# A nanobody against archaeal translation initiation factor 1A

The starting design is a 126-residue nanobody that sits against translation initiation factor 1A from a Candidatus Pacearchaeota archaeon, using its three CDR loops and part of its framework.

Target: MKKPVKKKQYGHHRGERPREGDGPVRVKKPREGEFVGLIVQRYGGNRMEVQCNDGKVRNGRVPGRYRRKLWLRPGDFVIVVPWEDNDEKADVVFKYQKNQKNALKKAGLVNDEMVSGF

Starting binder: QVQLVESGGGLVQAGGSLRLSCAVSGRTSDIYAVGWFRQAPGKEREFVAGILWIGGASYVADSAKGRFTISRDNAKNSVYLQMDSLKPEDTALYYCAARERPKSPGEDYRRTPIYWGQGTQVTVSS

Predicted complex (target, then binder):
């Protein structure tokens, strides 16, 4: 089943600026067992606090194979894969672009309360 | 353990501005997020804007996007809601709220307590 997505757009000055009138931009969806998360803070040492869309706040890590590809800051949206044997921890495996926040909301993957911590 | 005191409400003409303040005191290390909610007579309380306490990520509800800005002054332990281009529909009792941090990884942040202020009235006249 396909969800509406917003056009992918990178803009240096436009965090949430409207994009052109194409149809919904597609966003990568988490697979079964994966979650969309919001980076809350970094702990250092390749670790971070991630607020996930199932409500859980997990200890996230960037796996070595992604370290040079994923540059994460507080406020970034990501996909995480919880560890099978420890749901308190998760691997960060994908970073959304800044202009994809609205597409994530339209796809039902985040909402205003989640992004604010309420 | 956490106390919130709102101020800055009042009566203002449509198109005007107000700045709400929320002074946060007590065990501020226990705070996950601080935000503003509002409730108009006969309506349900609704989220307006919020900011994560440590990382500073913030968000403004769609109804207020482009008009309201939330910010934090770390030196004063205060959170502000700058409200510009006010409309009569913004008339409501505005509450500051703080969500307590989860104690352990893997906990659902939505199960932690929310502390509420007493509210400050904002009235926008035509």
């Amino acid at each position: 089943m396909k969800k509406p997505v917003k056009k992918k757009q990178y803009g240096h000055h436009r965090g949430e600026r409207p994009r052109e009138g194409d149809g919904p931009v597609r966003v990568k969806k988490p697979r079964e067992g994966e979650f969309v998360g919001l980076i809350v803070q970094r702990y250092g040492g390749n670790r971070m606090e991630v607020q996930c869309n199932d409500g859980k706040v997990r200890n996230g890590r960037v796996p070595g194979r992604y370290r040079r590809k994923l540059w994460l800051r507080p406020g970034d949206f990501v996909i995480v894969v919880p560890w099978e044997d420890n749901d308190e921890k998760a691997d960060v495996v994908f970073k959304y672009q800044k202009n994809q926040k609205n597409a994530l909301k339209k796809a039902g993957l985040v909402n205003d309360e989640m992004v604010s911590g309420f | 353990q956490v106390q919130l005191v709102e101020s800055g409400g009042g009566l203002v003409q449509a198109g005007g501005s107000l700045r709400l303040s929320c002074a946060v005191s007590g065990r501020t290390s226990d705070i996950y997020a601080v935000g503003w909610f509002r409730q108009a007579p006969g309506k349900e309380r609704e989220f307006v804007a919020g900011i994560l306490w440590i990382g500073g990520a913030s968000y403004v509800a769609d109804s207020a996007k482009g008009r309201f800005t939330i910010s934090r002054d770390n030196a004063k332990n205060s959170v502000y809601l700058q409200m510009d281009s006010l409309k009569p529909e913004d008339t409501a009792l505005y509450y500051c709220a703080a969500r307590e941090r989860p104690k352990s990884p893997g906990e659902d942040y939505r199960r932690t307590p929310i502390y509420w202020g007493q509210g400050t009235q904002v009235t926008v006249s035509s």

All structures and outcomes here are computed predictions, plausible but untested by experiment. Numbering is sequential along each chain, with no antibody scheme.

Binder Ala33, Phe37, Ala97, Arg99, Tyr109 and Ile114 surround the target's terminal Phe118. In CDR3, Gly106 and Glu107 form backbone hydrogen bonds with target Val57, while CDR2 rests against target Val40 and Gln41.

## CDR3 and its neighbouring loops

The first step, Pro102Met with Pro105Arg, is predicted to be an affinity-reducing change. Both prolines only graze the target, whereas Met102 lies against target Val57 and Arg105 against target Tyr43 and Asn59. However, binder Glu107 loses its backbone bond to target Val57, which may outweigh the added packing.

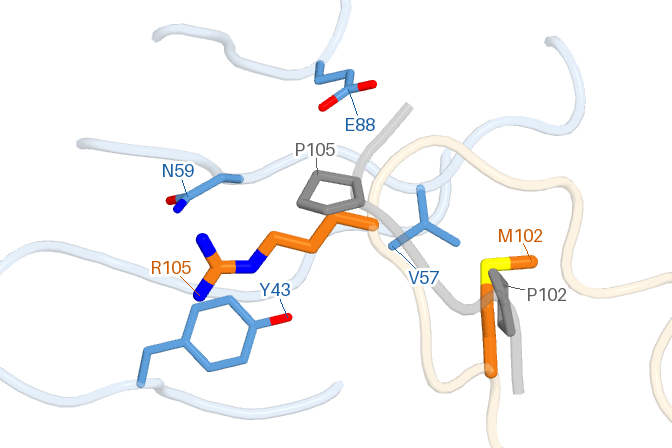
Pro105Arg and Pro102Met, with old side chains gray and new ones orange, beside target Tyr43, Val57, Asn59 and Glu88 in blue. The close-ups each come from a single predicted structure, whose polar contacts are dashed; only those that persist from model to model count as bonds in the text.

Should the binder carry Tyr59Ile and Tyr109Phe, its predicted affinity holds about steady. Ile59 gives up hydrogen bonds to target Lys105 and Asp112 but stays against target Val115. Phe109 keeps the backbone bond to target Gly55 and much of the ring's packing, suggesting that neither hydroxyl is essential. The starting design remains the current lead.

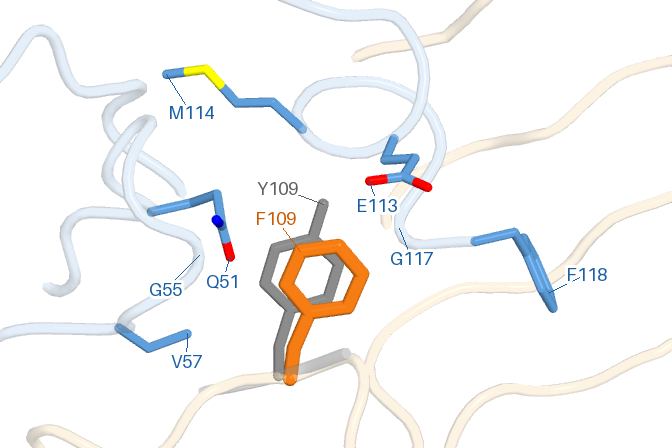
Tyr109Phe among target Gln51, Gly55, Glu113 and Phe118.

If the binder undergoes Leu52Ser and Gly106Asp, the complex is expected to form less readily. Serine barely reaches target Val40, which leucine covers. Asp106 gains a salt bridge to target Lys56, but it and binder Glu107 lose their backbone bonds to target Val57. Either mutation could be responsible.

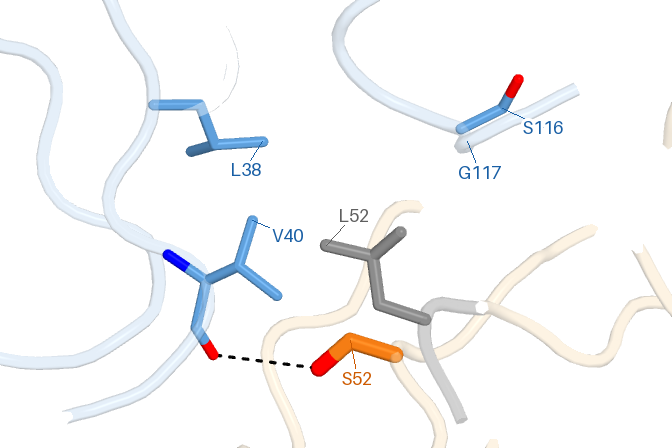
Leu52Ser near target Leu38 and Val40.

The Tyr32Ile and Asp108Asn variant lowers modelled affinity. Ile32 touches target Val40, giving up tyrosine's hydrogen bond to target Gln51 and its contact with target Gly117. Asn108 meets target Gly55 just as aspartate does, so position 32 is the likelier cause, though it is not isolated.

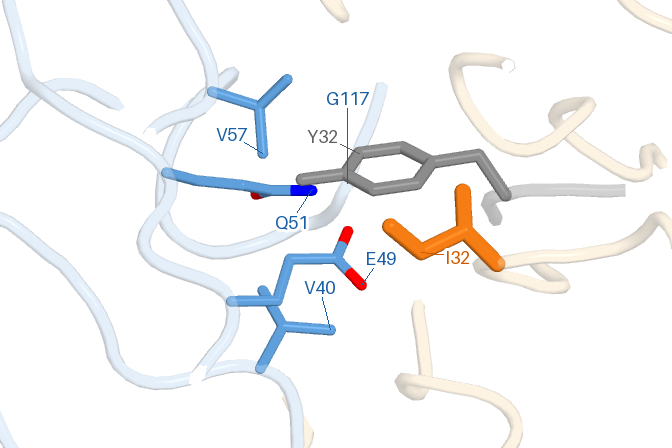
Tyr32Ile with target Val40, Gln51 and Gly117.

Should the binder carry Arg99Gly and Asp108Gly, its predicted affinity falls sharply. In the current lead, Arg99 lies against target Phe118 and bonds to the backbone of target Gly117, while Asp108 touches target Gly55. The variant cannot be placed reliably, so its contacts are unknown. Glycines may both remove packing and loosen the loop.

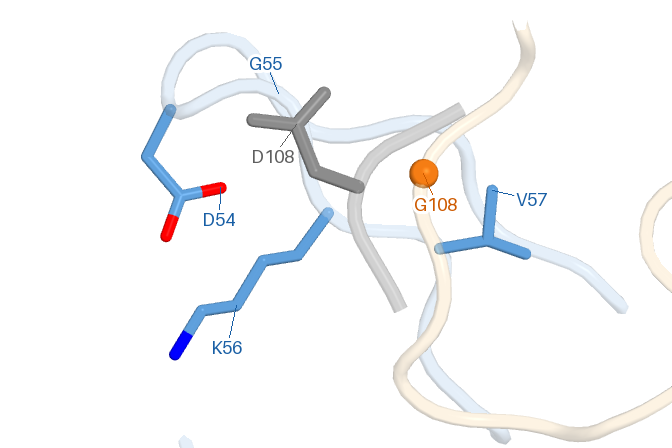
Asp108Gly beside target Asp54, Gly55, Lys56 and Val57.

## CDR2 and the middle of CDR3

If the binder undergoes Ala57Leu and Arg111Ser, the complex is predicted to form more readily. Alanine only brushes target Gly75, but leucine reaches target Leu38, Pro74 and Gly75. Position 111 has no lasting contact before or after, so covering this nonpolar patch is the probable, though unproven, source of the gain. Both mutations enter the current lead.

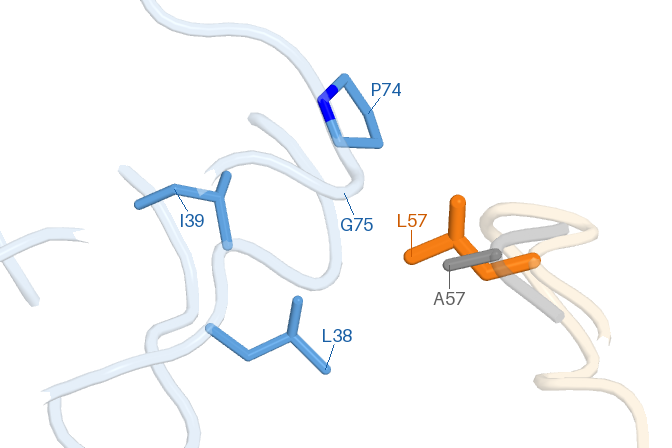
Ala57Leu with target Leu38, Pro74 and Gly75.

Gly106Val is modelled as a strongly affinity-reducing change. Valine touches target Glu88, but the backbone bonds from binder positions 106 and 107 to target Val57 disappear, and binder Tyr109 leaves target Phe118. The Asp106 variant loses the same backbone bonds, suggesting that glycine lets the loop pair with the target strand.

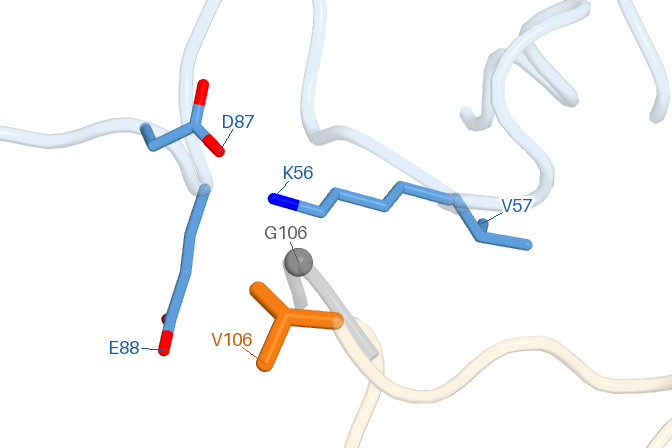
Gly106Val near target Lys56, Val57 and Glu88.

Should the binder carry Gly55Ser, its expected affinity stays about level. Glycine hardly meets target Val40, while serine hydrogen-bonds to that residue's backbone. The new bond may merely repay the cost of displacing water, and the mutation is not kept.

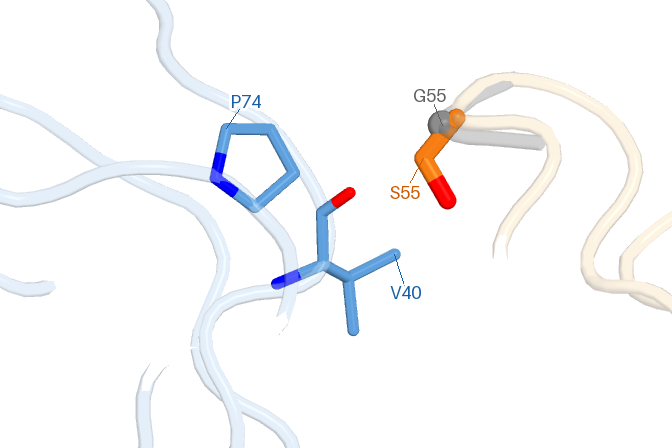
Binder Gly55Ser beside target Val40 and Pro74.

With Pro105Asn, the complex is predicted to form less readily. Proline's light contacts give way to a hydrogen bond with target Tyr43 and packing against target Arg58 and Asn59. These contacts do not explain the loss. As in the Arg105 variant, proline's restraint on the loop may be worth more than added contact.

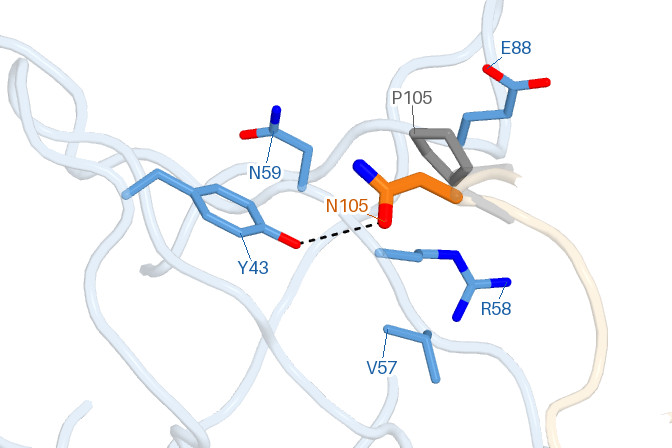
Pro105Asn with target Tyr43, Arg58 and Asn59.

Ile54Gly is computed to be an affinity-enhancing change. Isoleucine's packing against target Gln41 largely goes, but neighbouring binder Gly55 gains a backbone bond to target Val40. Removing a branched side chain plausibly lets CDR2 settle against the strand. This variant becomes the current lead.

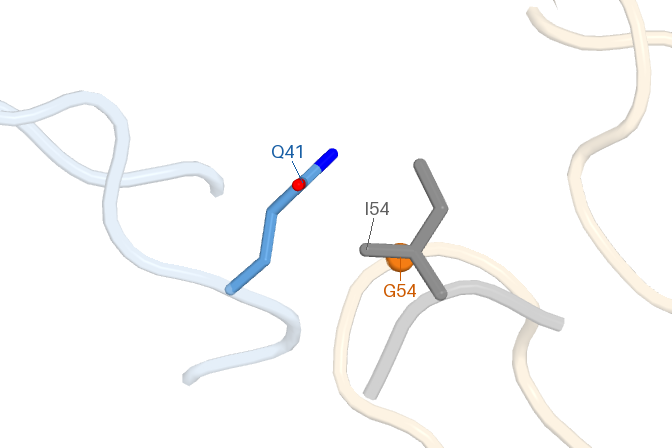
Ile54Gly beside target Gln41.

## The target's tail and the surface beside it

Should the binder carry Arg99Lys and Ser104Lys, its predicted affinity rises. Lys99 stays against target Phe118 but drops arginine's bond to the backbone of target Gly117, which binder Tyr32 now bonds instead of target Gln51. Lys104 skims target Val57, where serine has no lasting contact, and binder Gly55 loses its recent backbone bond. These exchanges give no clear explanation, and neither mutation can be credited alone. Both join the current lead.

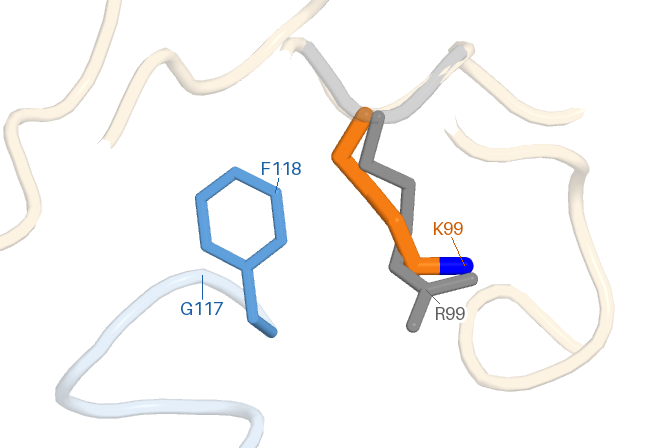
Arg99Lys near target Gly117 and Phe118, with the old binder laid onto the new pose.

If the binder undergoes Ile51Met, the complex is expected to form about as readily. Either side chain only grazes target Ser116, which suggests a peripheral position. The current lead keeps isoleucine.

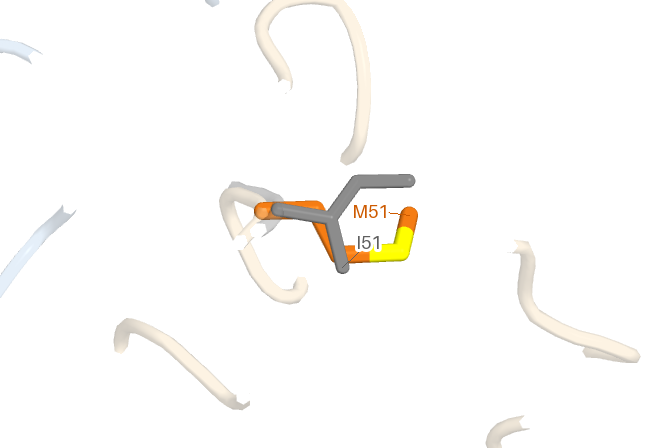
Ile51Met, with no target residue close enough to draw.

Gly56Val greatly reduces modelled affinity. Valine presses against target Pro74, which glycine only brushes, but binder Leu52 loses target Val40 and Pro74, and binder Tyr32 loses its bond to target Gly117. Bulk here seems to displace useful neighbours.

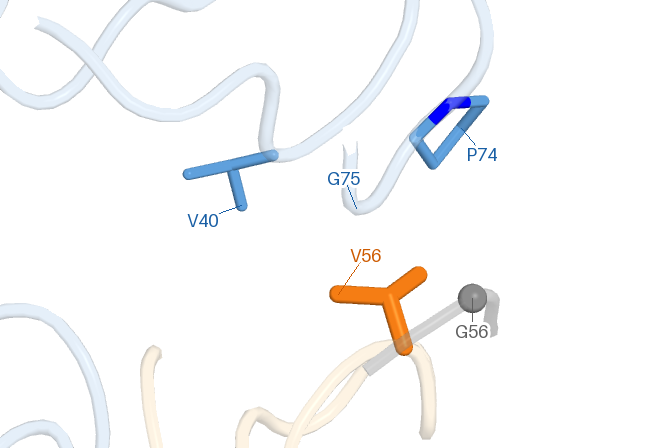
Gly56Val with target Val40, Pro74 and Gly75.

Should the binder carry Leu57Asp, its predicted affinity falls steeply. In the current lead, Leu57 now nestles among target Leu38, Phe77 and Val115. Aspartate trades these for a salt bridge with target Lys101, and binder Leu52 again loses its packing. A charge pair appears to be a poor substitute for covering this hydrophobic patch.

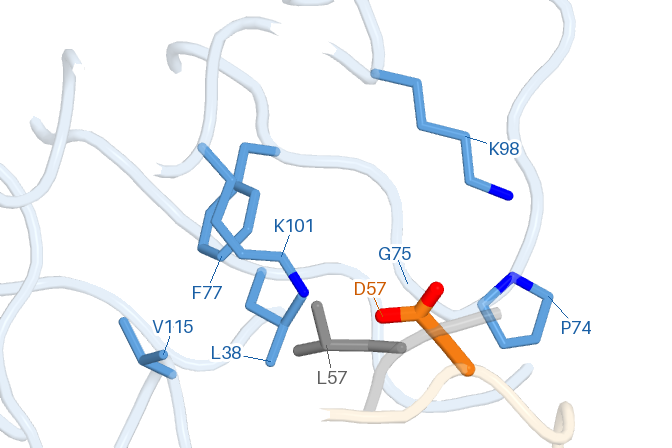
Leu57Asp among target Leu38, Phe77, Lys101 and Val115.

If the binder undergoes Leu57Tyr and Ala97Gly, the complex is predicted to form far less readily. Tyrosine retains target Phe77 and Val115 and reaches target Lys101, but loses target Leu38. Gly97 lacks the methyl group that meets target Phe118. A poorly fitting ring, a gap beside Phe118, or both could account for the loss.

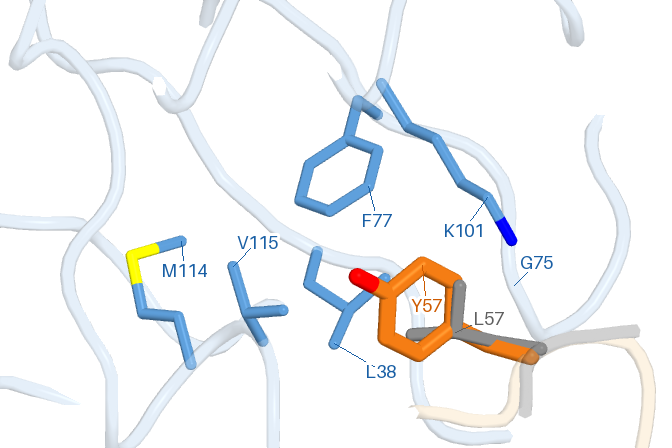
Leu57Tyr near target Leu38, Phe77, Lys101 and Val115.

Gly56Leu is computed to be a strongly affinity-reducing change. Leucine finds no stable contact in place of glycine's faint ones, while binder Leu52 loses target Pro74 and binder Leu57 loses target Phe77. Together with the valine result, this suggests that the turn needs glycine's small size or backbone freedom.

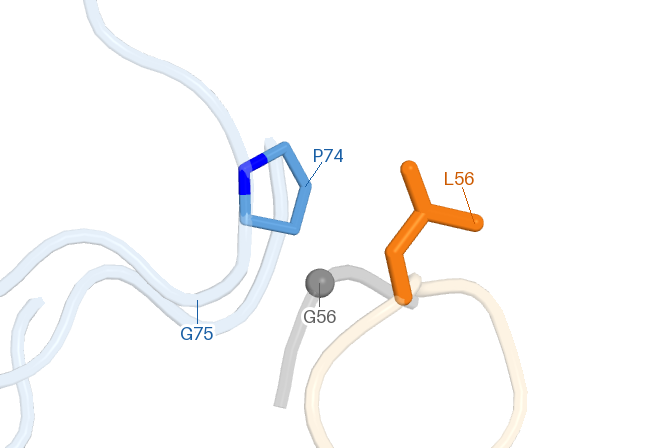
Gly56Leu beside target Pro74 and Gly75.

Should the binder carry Tyr32Asn and Ser58Thr, its predicted affinity is about unchanged. Asn32 loses the ring's packing but keeps the bond to the backbone of target Gly117 and bonds to target Gln51. Thr58 preserves serine's backbone bond to target Lys101. Hydrogen bonding, which isoleucine's side chain cannot offer, may compensate at position 32. Neither mutation is kept.

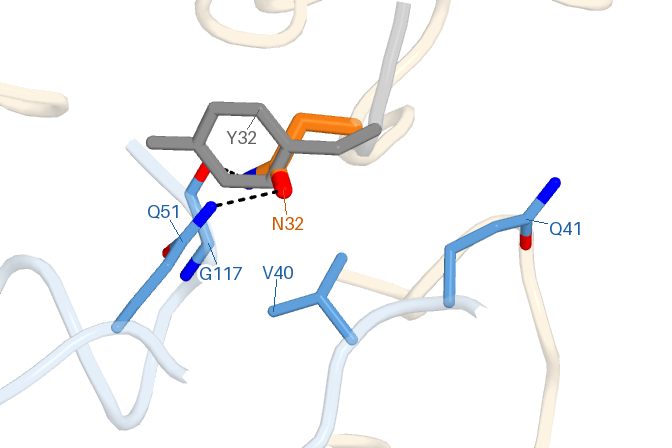
Tyr32Asn with target Val40, Gln51 and Gly117.

## The whole interface

The best design carries Ile54Gly, Ala57Leu, Arg99Lys, Ser104Lys and Arg111Ser. It is predicted to bind far better than the starting design, and its interface is modelled with confidence.

Final binder: QVQLVESGGGLVQAGGSLRLSCAVSGRTSDIYAVGWFRQAPGKEREFVAGILWGGGLSYVADSAKGRFTISRDNAKNSVYLQMDSLKPEDTALYYCAAKERPKKPGEDYRSTPIYWGQGTQVTVSS

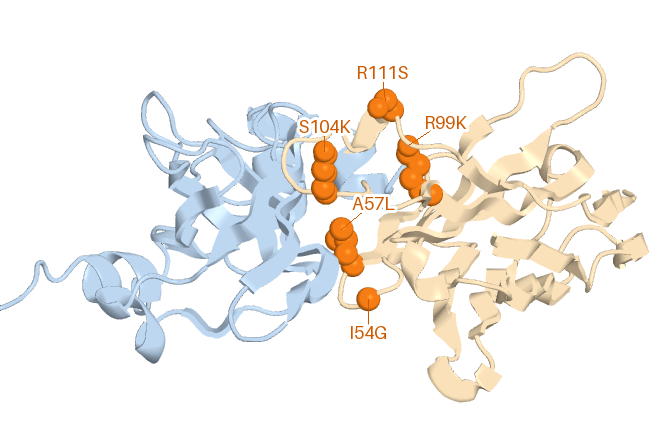
The final complex, with the target pale blue, the binder pale orange and side chains that differ from the start as orange spheres.

In CDR2, the predictions favor leucine at binder position 57, covering target Leu38, Phe77 and Val115, with Leu52 against target Val40 and Pro74. They favor glycine at binder positions 54 and 56, probably to let this loop lie close. In CDR3 they favor Pro105 and Gly106, with the backbone paired to target Val57.

Target Phe118 stays enclosed by binder Phe37, Ala97, Ile114 and a long side chain at 99, lysine in the best design. Binder position 32 appears to suit a hydrogen-bonding side chain, and position 109 accepts either aromatic ring tried, though this evidence comes from paired mutations.

The predictions argue against aspartate at binder position 57, bulk at 56 or 106, and stripping 99 and 108 together to glycine. In these models, a new salt bridge or hydrogen bond is a poor trade when it costs the CDR2 hydrophobic packing or the CDR3 backbone pairing.